# Substitutions at the interface of a TonB minibinder

The target is the energy transducer TonB from Algoriphagus.

Target sequence: MRILILICFAFLTYNVKAQSEKIYDYSNPSLTIKPAPSEEFEIWLKENNQKLGVKAPYSSKKGTKVTLVFIVDENGRIQNPKIWRGIGQGYDEYAYELIKSNPNYWISGKTDASNVKTEVYYQLDFMKNNNSIRTKENDLMK

Starting minibinder sequence: SSELEQFRREVARDAREAYAGESPEAGRAFEERLARFEREAAGLSPRERLRAFFREAFAFARENS

Predicted starting complex, target first:
Amino acid sequence: MRILILICFAFLTYNVKAQSEKIYDYSNPSLTIKPAPSEEFEIWLKENNQKLGVKAPYSSKKGTKVTLVFIVDENGRIQNPKIWRGIGQGYDEYAYELIKSNPNYWISGKTDASNVKTEVYYQLDFMKNNNSIRTKENDLMK
Amino acid sequence: SSELEQFRREVARDAREAYAGESPEAGRAFEERLARFEREAAGLSPRERLRAFFREAFAFARENS
Repeated sequence: MRILILICFAFLTYNVKAQSEKIYDYSNPSLTIKPAPSEEFEIWLKENNQKLGVKAPYSSKKGTKVTLVFIVDENGRIQNPKIWRGIGQGYDEYAYELIKSNPNYWISGKTDASNVKTEVYYQLDFMKNNNSIRTKENDLMK
Repeated sequence: SSELEQFRREVARDAREAYAGESPEAGRAFEERLARFEREAAGLSPRERLRAFFREAFAFARENS
């Protein structure tokens, strides 16, 4: 009795831990809800970008768009943000700090029963002043 | 790295002008924040200094919105 209960408990805890460590690709068909920025997150970006007045990179040969990659966790928090594709000249550092300083949560990705970690490629377009989620493949193709 | 310092100085200059245009009090408060930043960030690399500059600038913007 006790040995079987301990084995079942260990099995259940192992499976819960393994599932909690999984990171889903944004395009994974198991996601019934895709991660997305909240309206508050987007409003904050717009307002703080406007306050600093950082000018669009008019003459950049590397383009006008910066893409970050990060994990949106089960609680909607951004984890491990990095510049995935940058344009240099200070814009990568600006984009990094703009995203990292945002106090607002994302909507988590979900499978059937639970919130999950999802890897997200998030693009800031400094020319058009819009933001979008990209797939890794689409961002590489530009 | 001189490119990153130039970018930081250009953003700071434009921000100074913007805050001073809002009010003398906002301009002075921003200058005091910049002076503190320059002392605290002196030992950082240009990239880290630029990141620290933006952290301070966003904090200032929140406090003075």

Every structure here, and every gain, loss or tie in binding, is computed rather than measured.

## Helix 1 near target K51 and Q89

Step 1 is A18V, which is predicted to be beneficial for binding. The binder's alanine, on helix 1, has no consistent contact with the target, whereas valine rests against target K51. Lysine has a long hydrocarbon stem beneath its charge, and valine's two extra methyl groups probably supply the reach to use that surface. A18V is kept, and this variant becomes the incumbent, the best design so far and the one the next substitution is made on.

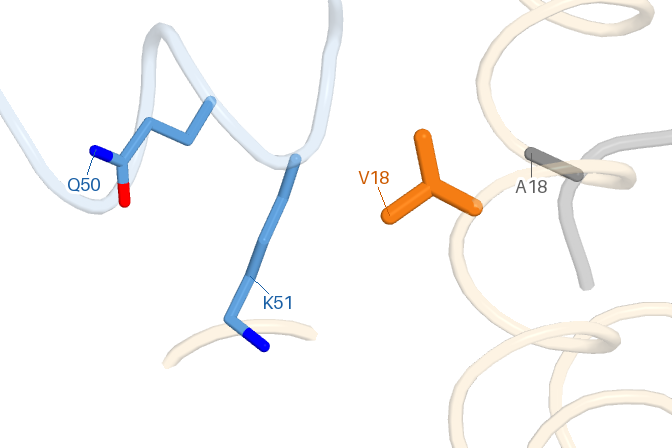
A18V beside target Q50 and K51, with the old side chain in gray, the new one in orange and target residues in blue. These views use one predicted model apiece and draw its polar contacts as dashes; the discussion ignores those that don't recur across predictions.

Step 2 is L4M, and the modelled consequence is greatly weakened binding. Near the start of helix 1, the binder's leucine lies against target Q89, while methionine meets target E93 instead. Both side chains are hydrophobic, but methionine is unbranched and more flexible, so it may fail to hold the fit that leucine provides. The incumbent keeps L4.

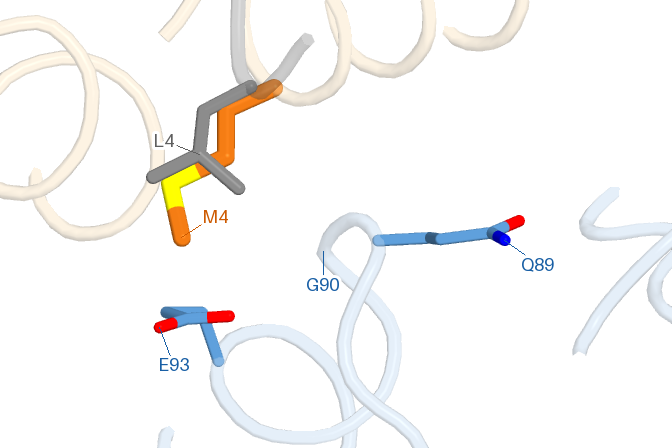
L4M with target Q89, G90 and E93.

## Helix 3 and the acidic patch at target E93 and E97

Step 3, R51W, makes essentially no difference to predicted complex formation. The binder's arginine, on helix 3, stretches across target E93, Y96 and E97 and forms a salt bridge with E97. Tryptophan still covers E93 and Y96 but gives up E97, and binder F54 loses its contact with target E93. A broad ring can apparently stand in for the arginine even without a charge. With nothing gained, R51 stays.

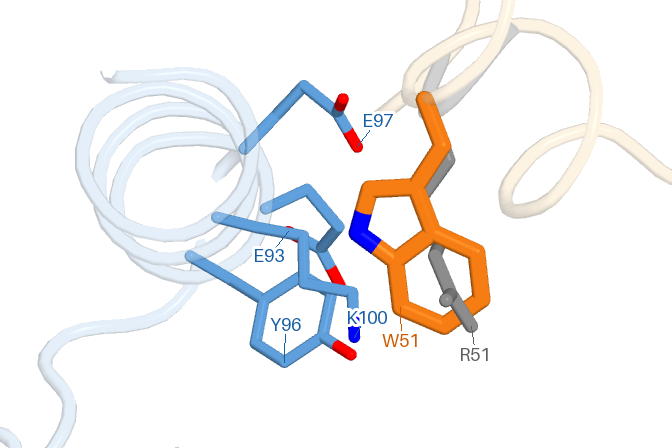
R51W with target E93, Y96, E97 and K100.

Step 4 is R51A, and the computed change in binding is a large decrease. Alanine only grazes target E97, so both the salt bridge and the packing against target E93 and Y96 disappear. Tryptophan also lacks the salt bridge and is tolerated, which suggests that covering this surface matters more than pairing charges. The substitution is dropped.

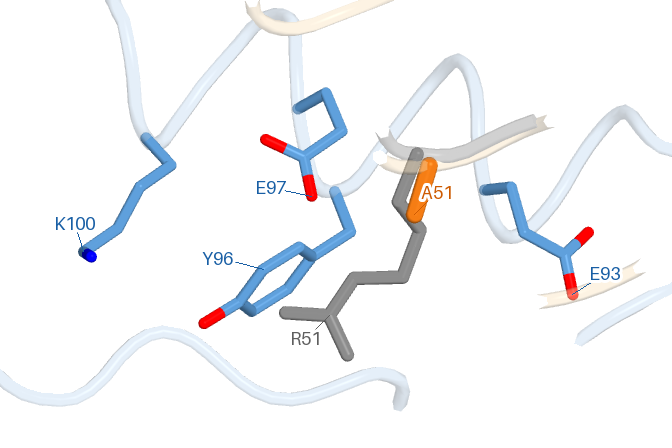
R51A with target E93, Y96, E97 and K100.

Step 5 is R47V, for which we'd expect binding to be far weaker than the incumbent's. Binder R47 lies against target E93 and makes a salt bridge to it. The valine variant cannot be placed on the target reliably, so its contacts are unknown. Valine may be too short to reach the glutamate, and its branching near the backbone is unfavorable in a helix, but both explanations are conjecture. R47 is retained.

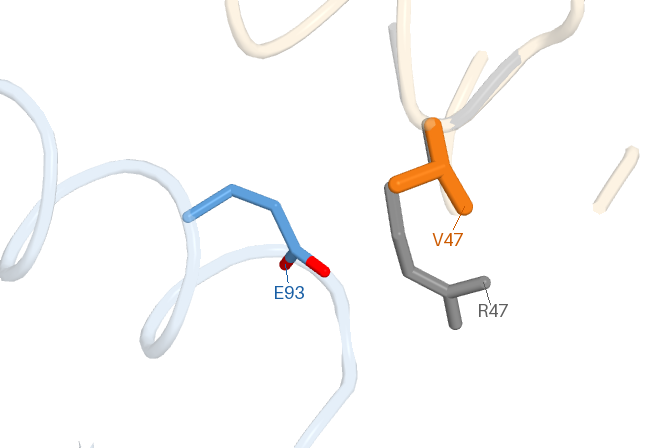
R47V near target E93, with the variant superimposed on the earlier design's pose.

## The nonpolar surface around target L52 and Y94

Step 6 is A57Y, and for predicted binding it is beneficial. This helix 3 position touches target L52 as either alanine or tyrosine, and the contacts that change are elsewhere. Binder F7 gains target Y94, and binder D14 gains target L52. Meanwhile, binder Y19 loses its packing and binder E22 its salt bridge with target K51, and binder F54 leaves target E93.

The larger ring may fill space beside the leucine and shift how helix 1 sits, though the contacts don't show which change pays off. The incumbent is now A18V + A57Y.

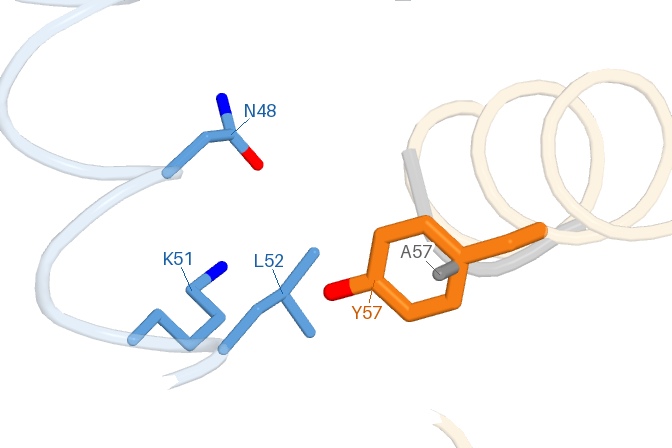
A57Y with target N48, K51 and L52.

Step 7, F7E, results in sharply weakened binding in the model. Binder F7 reaches from helix 1 to target V54, G90, Y91 and Y94, whereas glutamate merely brushes target Q89. Binder D14 also loses target L52, and a new contact between binder F58 and target Y94 does not make up the difference. The likely cost is removing a ring from a largely nonpolar patch and offering a charge that prefers water. F7 stays.

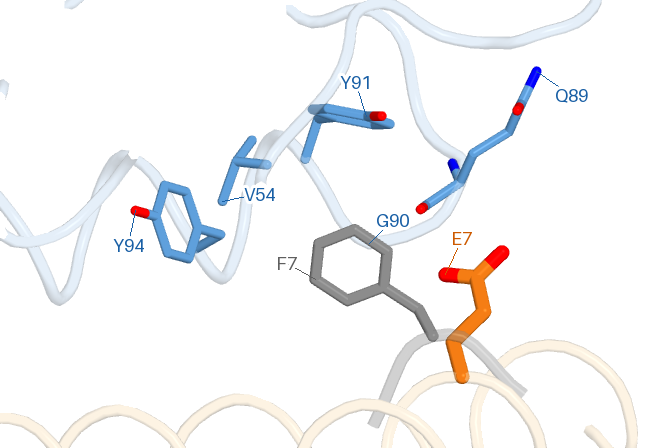
F7E with target V54, Q89, G90, Y91 and Y94.

Step 8, F54Y, brings a large predicted loss in complex formation. The binder's phenylalanine, on helix 3, sits against target Y94 and E97, and tyrosine keeps both while adding E93. Elsewhere, binder Y19 and F58 gain target K51 and Y94 respectively, binder F7 and D14 lose target Y94 and L52, and binder R13 comes close to the similarly charged target K55.

The local contacts alone don't explain so large a drop. The added hydroxyl may be crowded or poorly hydrogen bonded, and the charge repulsion could add to the cost. The incumbent keeps F54.

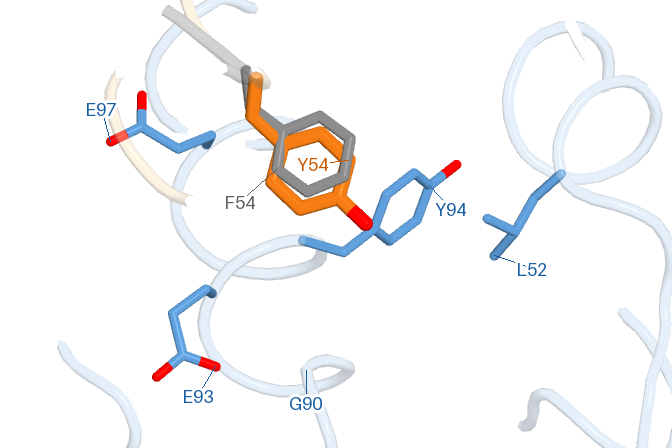
F54Y with target L52, G90, E93, Y94 and E97.

## Helix 3 beside target S101 and E97

Step 9 is R62N, with no appreciable change in computed binding. Near the end of helix 3, the binder's arginine only skims target S101. Asparagine hydrogen bonds to target W44 and the backbone of S101, and rests on P103. Binder F54 gains target E93 and binder F58 gains target L52 and Y94, while binder F7 and D14 lose target Y94 and L52 respectively.

Hydrogen bonds at an interface edge often just replace bonds to water, which may be why the extra contacts bring no advantage. R62 remains.

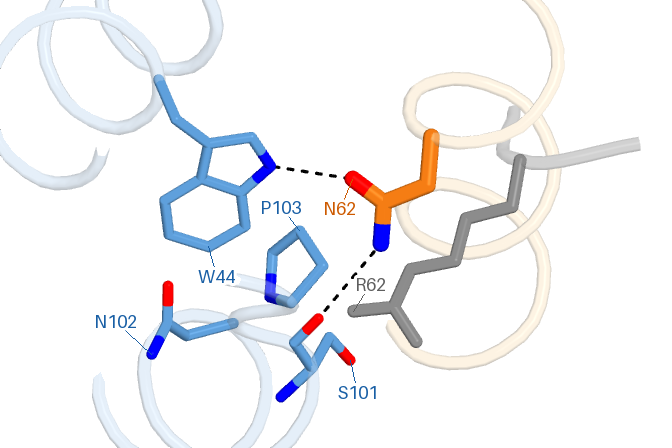
R62N with target W44, S101, N102 and P103.

Step 10 is R55H, a variant we'd expect to bind more weakly than the incumbent. Binder R55 forms a salt bridge with target E97, which the shorter, mostly uncharged histidine hardly reaches. Binder Y19 and E22 return to target K51 and binder F58 gains target Y94, but binder F7 and D14 again lose target Y94 and L52. The missing salt bridge may contribute, although its effect can't be separated from these other shifts. R55 is kept.

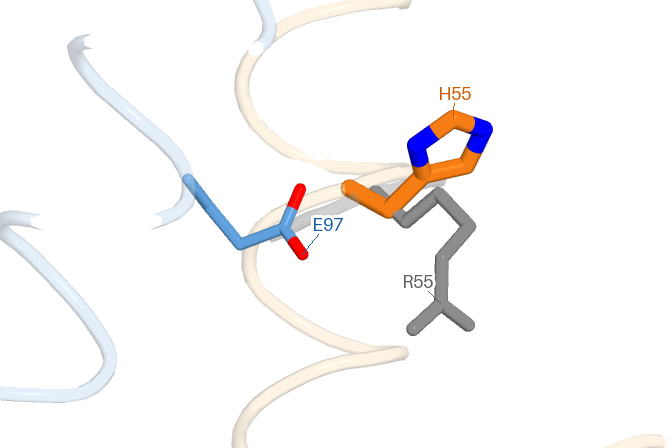
R55H with target E97.

## Helix 1 along target K51 to G53

Step 11 is V11R, which the model finds beneficial for binding. The binder's valine touches target L52. Arginine preserves that contact and adds hydrogen bonds to the backbone of target L52 and G53. In addition, binder F7 gains target Q89, binder D14 gains target G53, and the backbones of binder A15 and target K51 form a hydrogen bond.

A target helix gives way to a loop here, and helix ends of this kind tend to expose carbonyl oxygens. Arginine plausibly suits the spot because its tip can donate to them while its stem covers the leucine. The incumbent becomes V11R + A18V + A57Y.

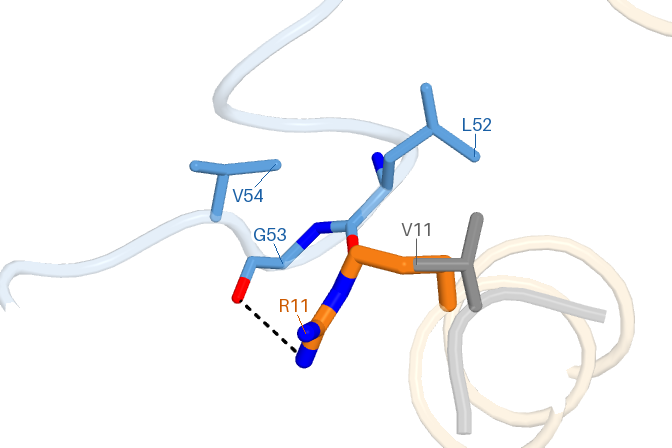
V11R with target L52, G53 and V54.

Step 12 is Y19Q, and its predicted consequence is preserved binding. Binder Y19 has only a glancing contact with target K51, and glutamine has no lasting contact at all. Binder D14 loses target G53, binder F54 loses target E93, and the backbone bond from binder A15 to target K51 goes too. The ring therefore seems to contribute little in this incumbent, but its replacement offers no gain, so Y19 stays.

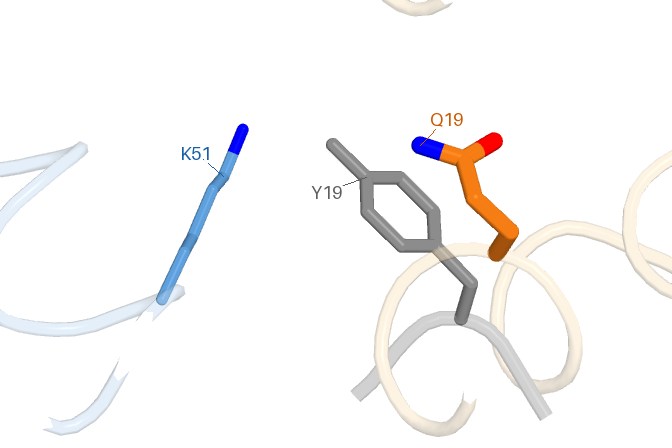
Y19Q with target K51.

Step 13, A15Q, means a loss in modelled complex formation. Binder A15 sits close enough to target K51 for their backbones to hydrogen bond. Glutamine also bonds to that backbone and adds contact with target L52, but binder D14 loses target L52 and G53, and binder V18 loses target K51. The longer side chain probably makes room for itself by pushing its neighbors off the target. A15 is retained.

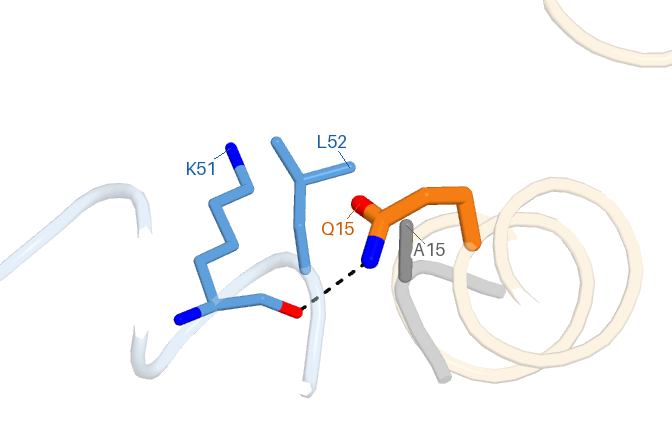
A15Q with target K51 and L52.

Step 14 is A15S, and computed binding is about unchanged. Serine keeps the backbone hydrogen bond with target K51, and the only contact lost is between binder D14 and target L52. Since serine and glutamine are both polar, the comparison points to size as the likely constraint here. The incumbent keeps its alanine.

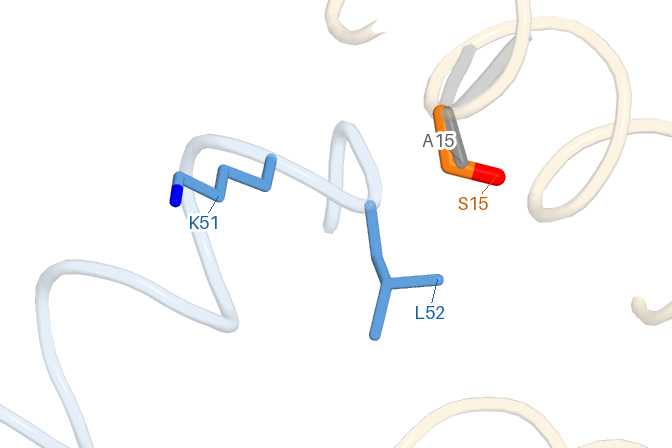
A15S with target K51 and L52.

## Charged side chains facing target E97, E93 and K51

Step 15 is R55Y, where we'd expect binding on par with the incumbent's. Binder R55 now both leans on target E97 and forms a salt bridge with it. Tyrosine makes only marginal contact there, and binder R51 also stops packing against that glutamate.

The salt bridge from position 55 thus looks dispensable, so its loss is an incomplete explanation for R55H. The two variants come from different incumbents, and their local contacts don't explain why they fare differently. R55 stays.

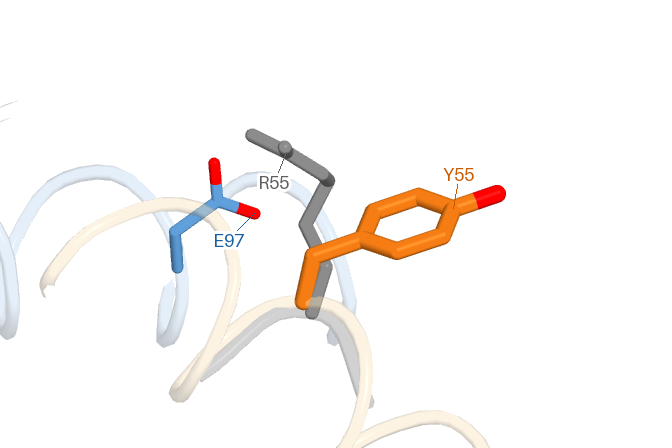
R55Y with target E97.

Step 16, R47K, is predicted to be neutral for binding. The binder's lysine lies against target E93 as arginine does, but without the salt bridge. Set beside R47V, this suggests that a long, positively charged side chain is enough without a close ion pair, although length and charge have not been tested separately. R47 is kept.

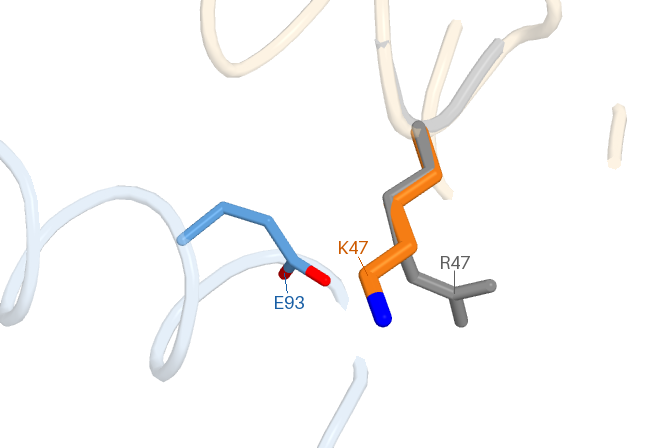
R47K with target E93.

Step 17 is E22Q, which leaves modelled binding much as it is. Glutamate and glutamine at this helix 1 position both just graze target K51, and elsewhere binder R51 loses contact with target Y96. The incumbent has no salt bridge from E22, which probably explains why removing the charge matters so little. The substitution is not carried forward.

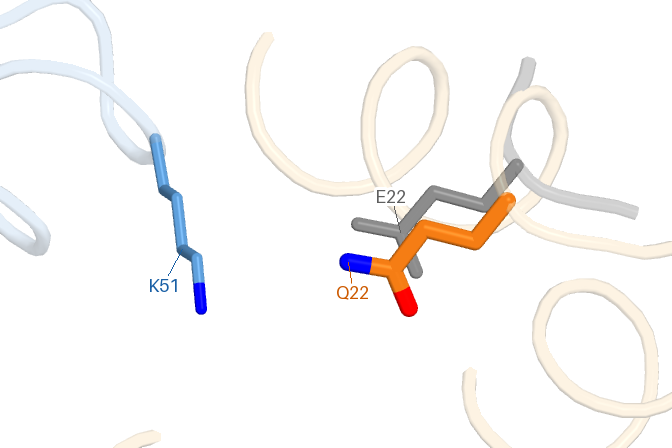
E22Q with target K51.

## The interface as a whole

The best design is V11R + A18V + A57Y, predicted to bind far better than the starting minibinder, with a confidently modelled interface.

Final sequence: SSELEQFRRERARDAREVYAGESPEAGRAFEERLARFEREAAGLSPRERLRAFFREYFAFARENS

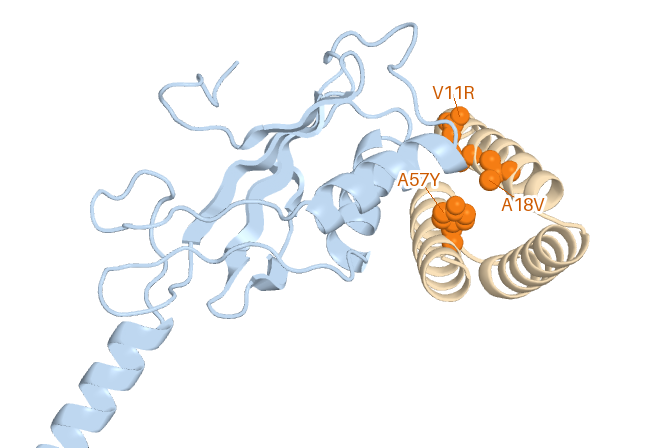
The whole final complex, with the target in pale blue, the binder in pale orange and the side chains changed by V11R + A18V + A57Y as orange spheres.

The predictions favor a binder with an aromatic center. Binder F7 covers target Q89, G90, Y91 and Y94, while binder F54 covers target L52, E93, Y94 and E97. Phenylalanine is strongly preferred over the one alternative tried at each, and tyrosine is preferred over alanine at binder position 57, beside target L52. Binder F58 spans a broad patch that includes target W44, L52, Y94 and L98, and binder L50 meets target G90 and E93. Neither is varied, so their importance is inferred from contacts alone.

Along the binder's helix 1, the favored residues are leucine at 4 against target Q89, arginine at 11 to bond with the backbone of target L52 and G53, something small at 15, and valine at 18 against target K51. Facing the target's acidic patch, the predictions favor reach and coverage over any single salt bridge: arginine or lysine at binder position 47, arginine or tryptophan at 51, and arginine or tyrosine at 55. Binder positions 19, 22 and 62 each tolerate the one substitution tried, although R62 does reach target W44, S101 and P103 in the final model.

On the same computed evidence, the things to avoid in the binder are short side chains at 47 and 51, a negative charge at 7, an added hydroxyl at 54 and methionine at 4. Glutamine at 15 and histidine at 55 are also disfavored, though less severely.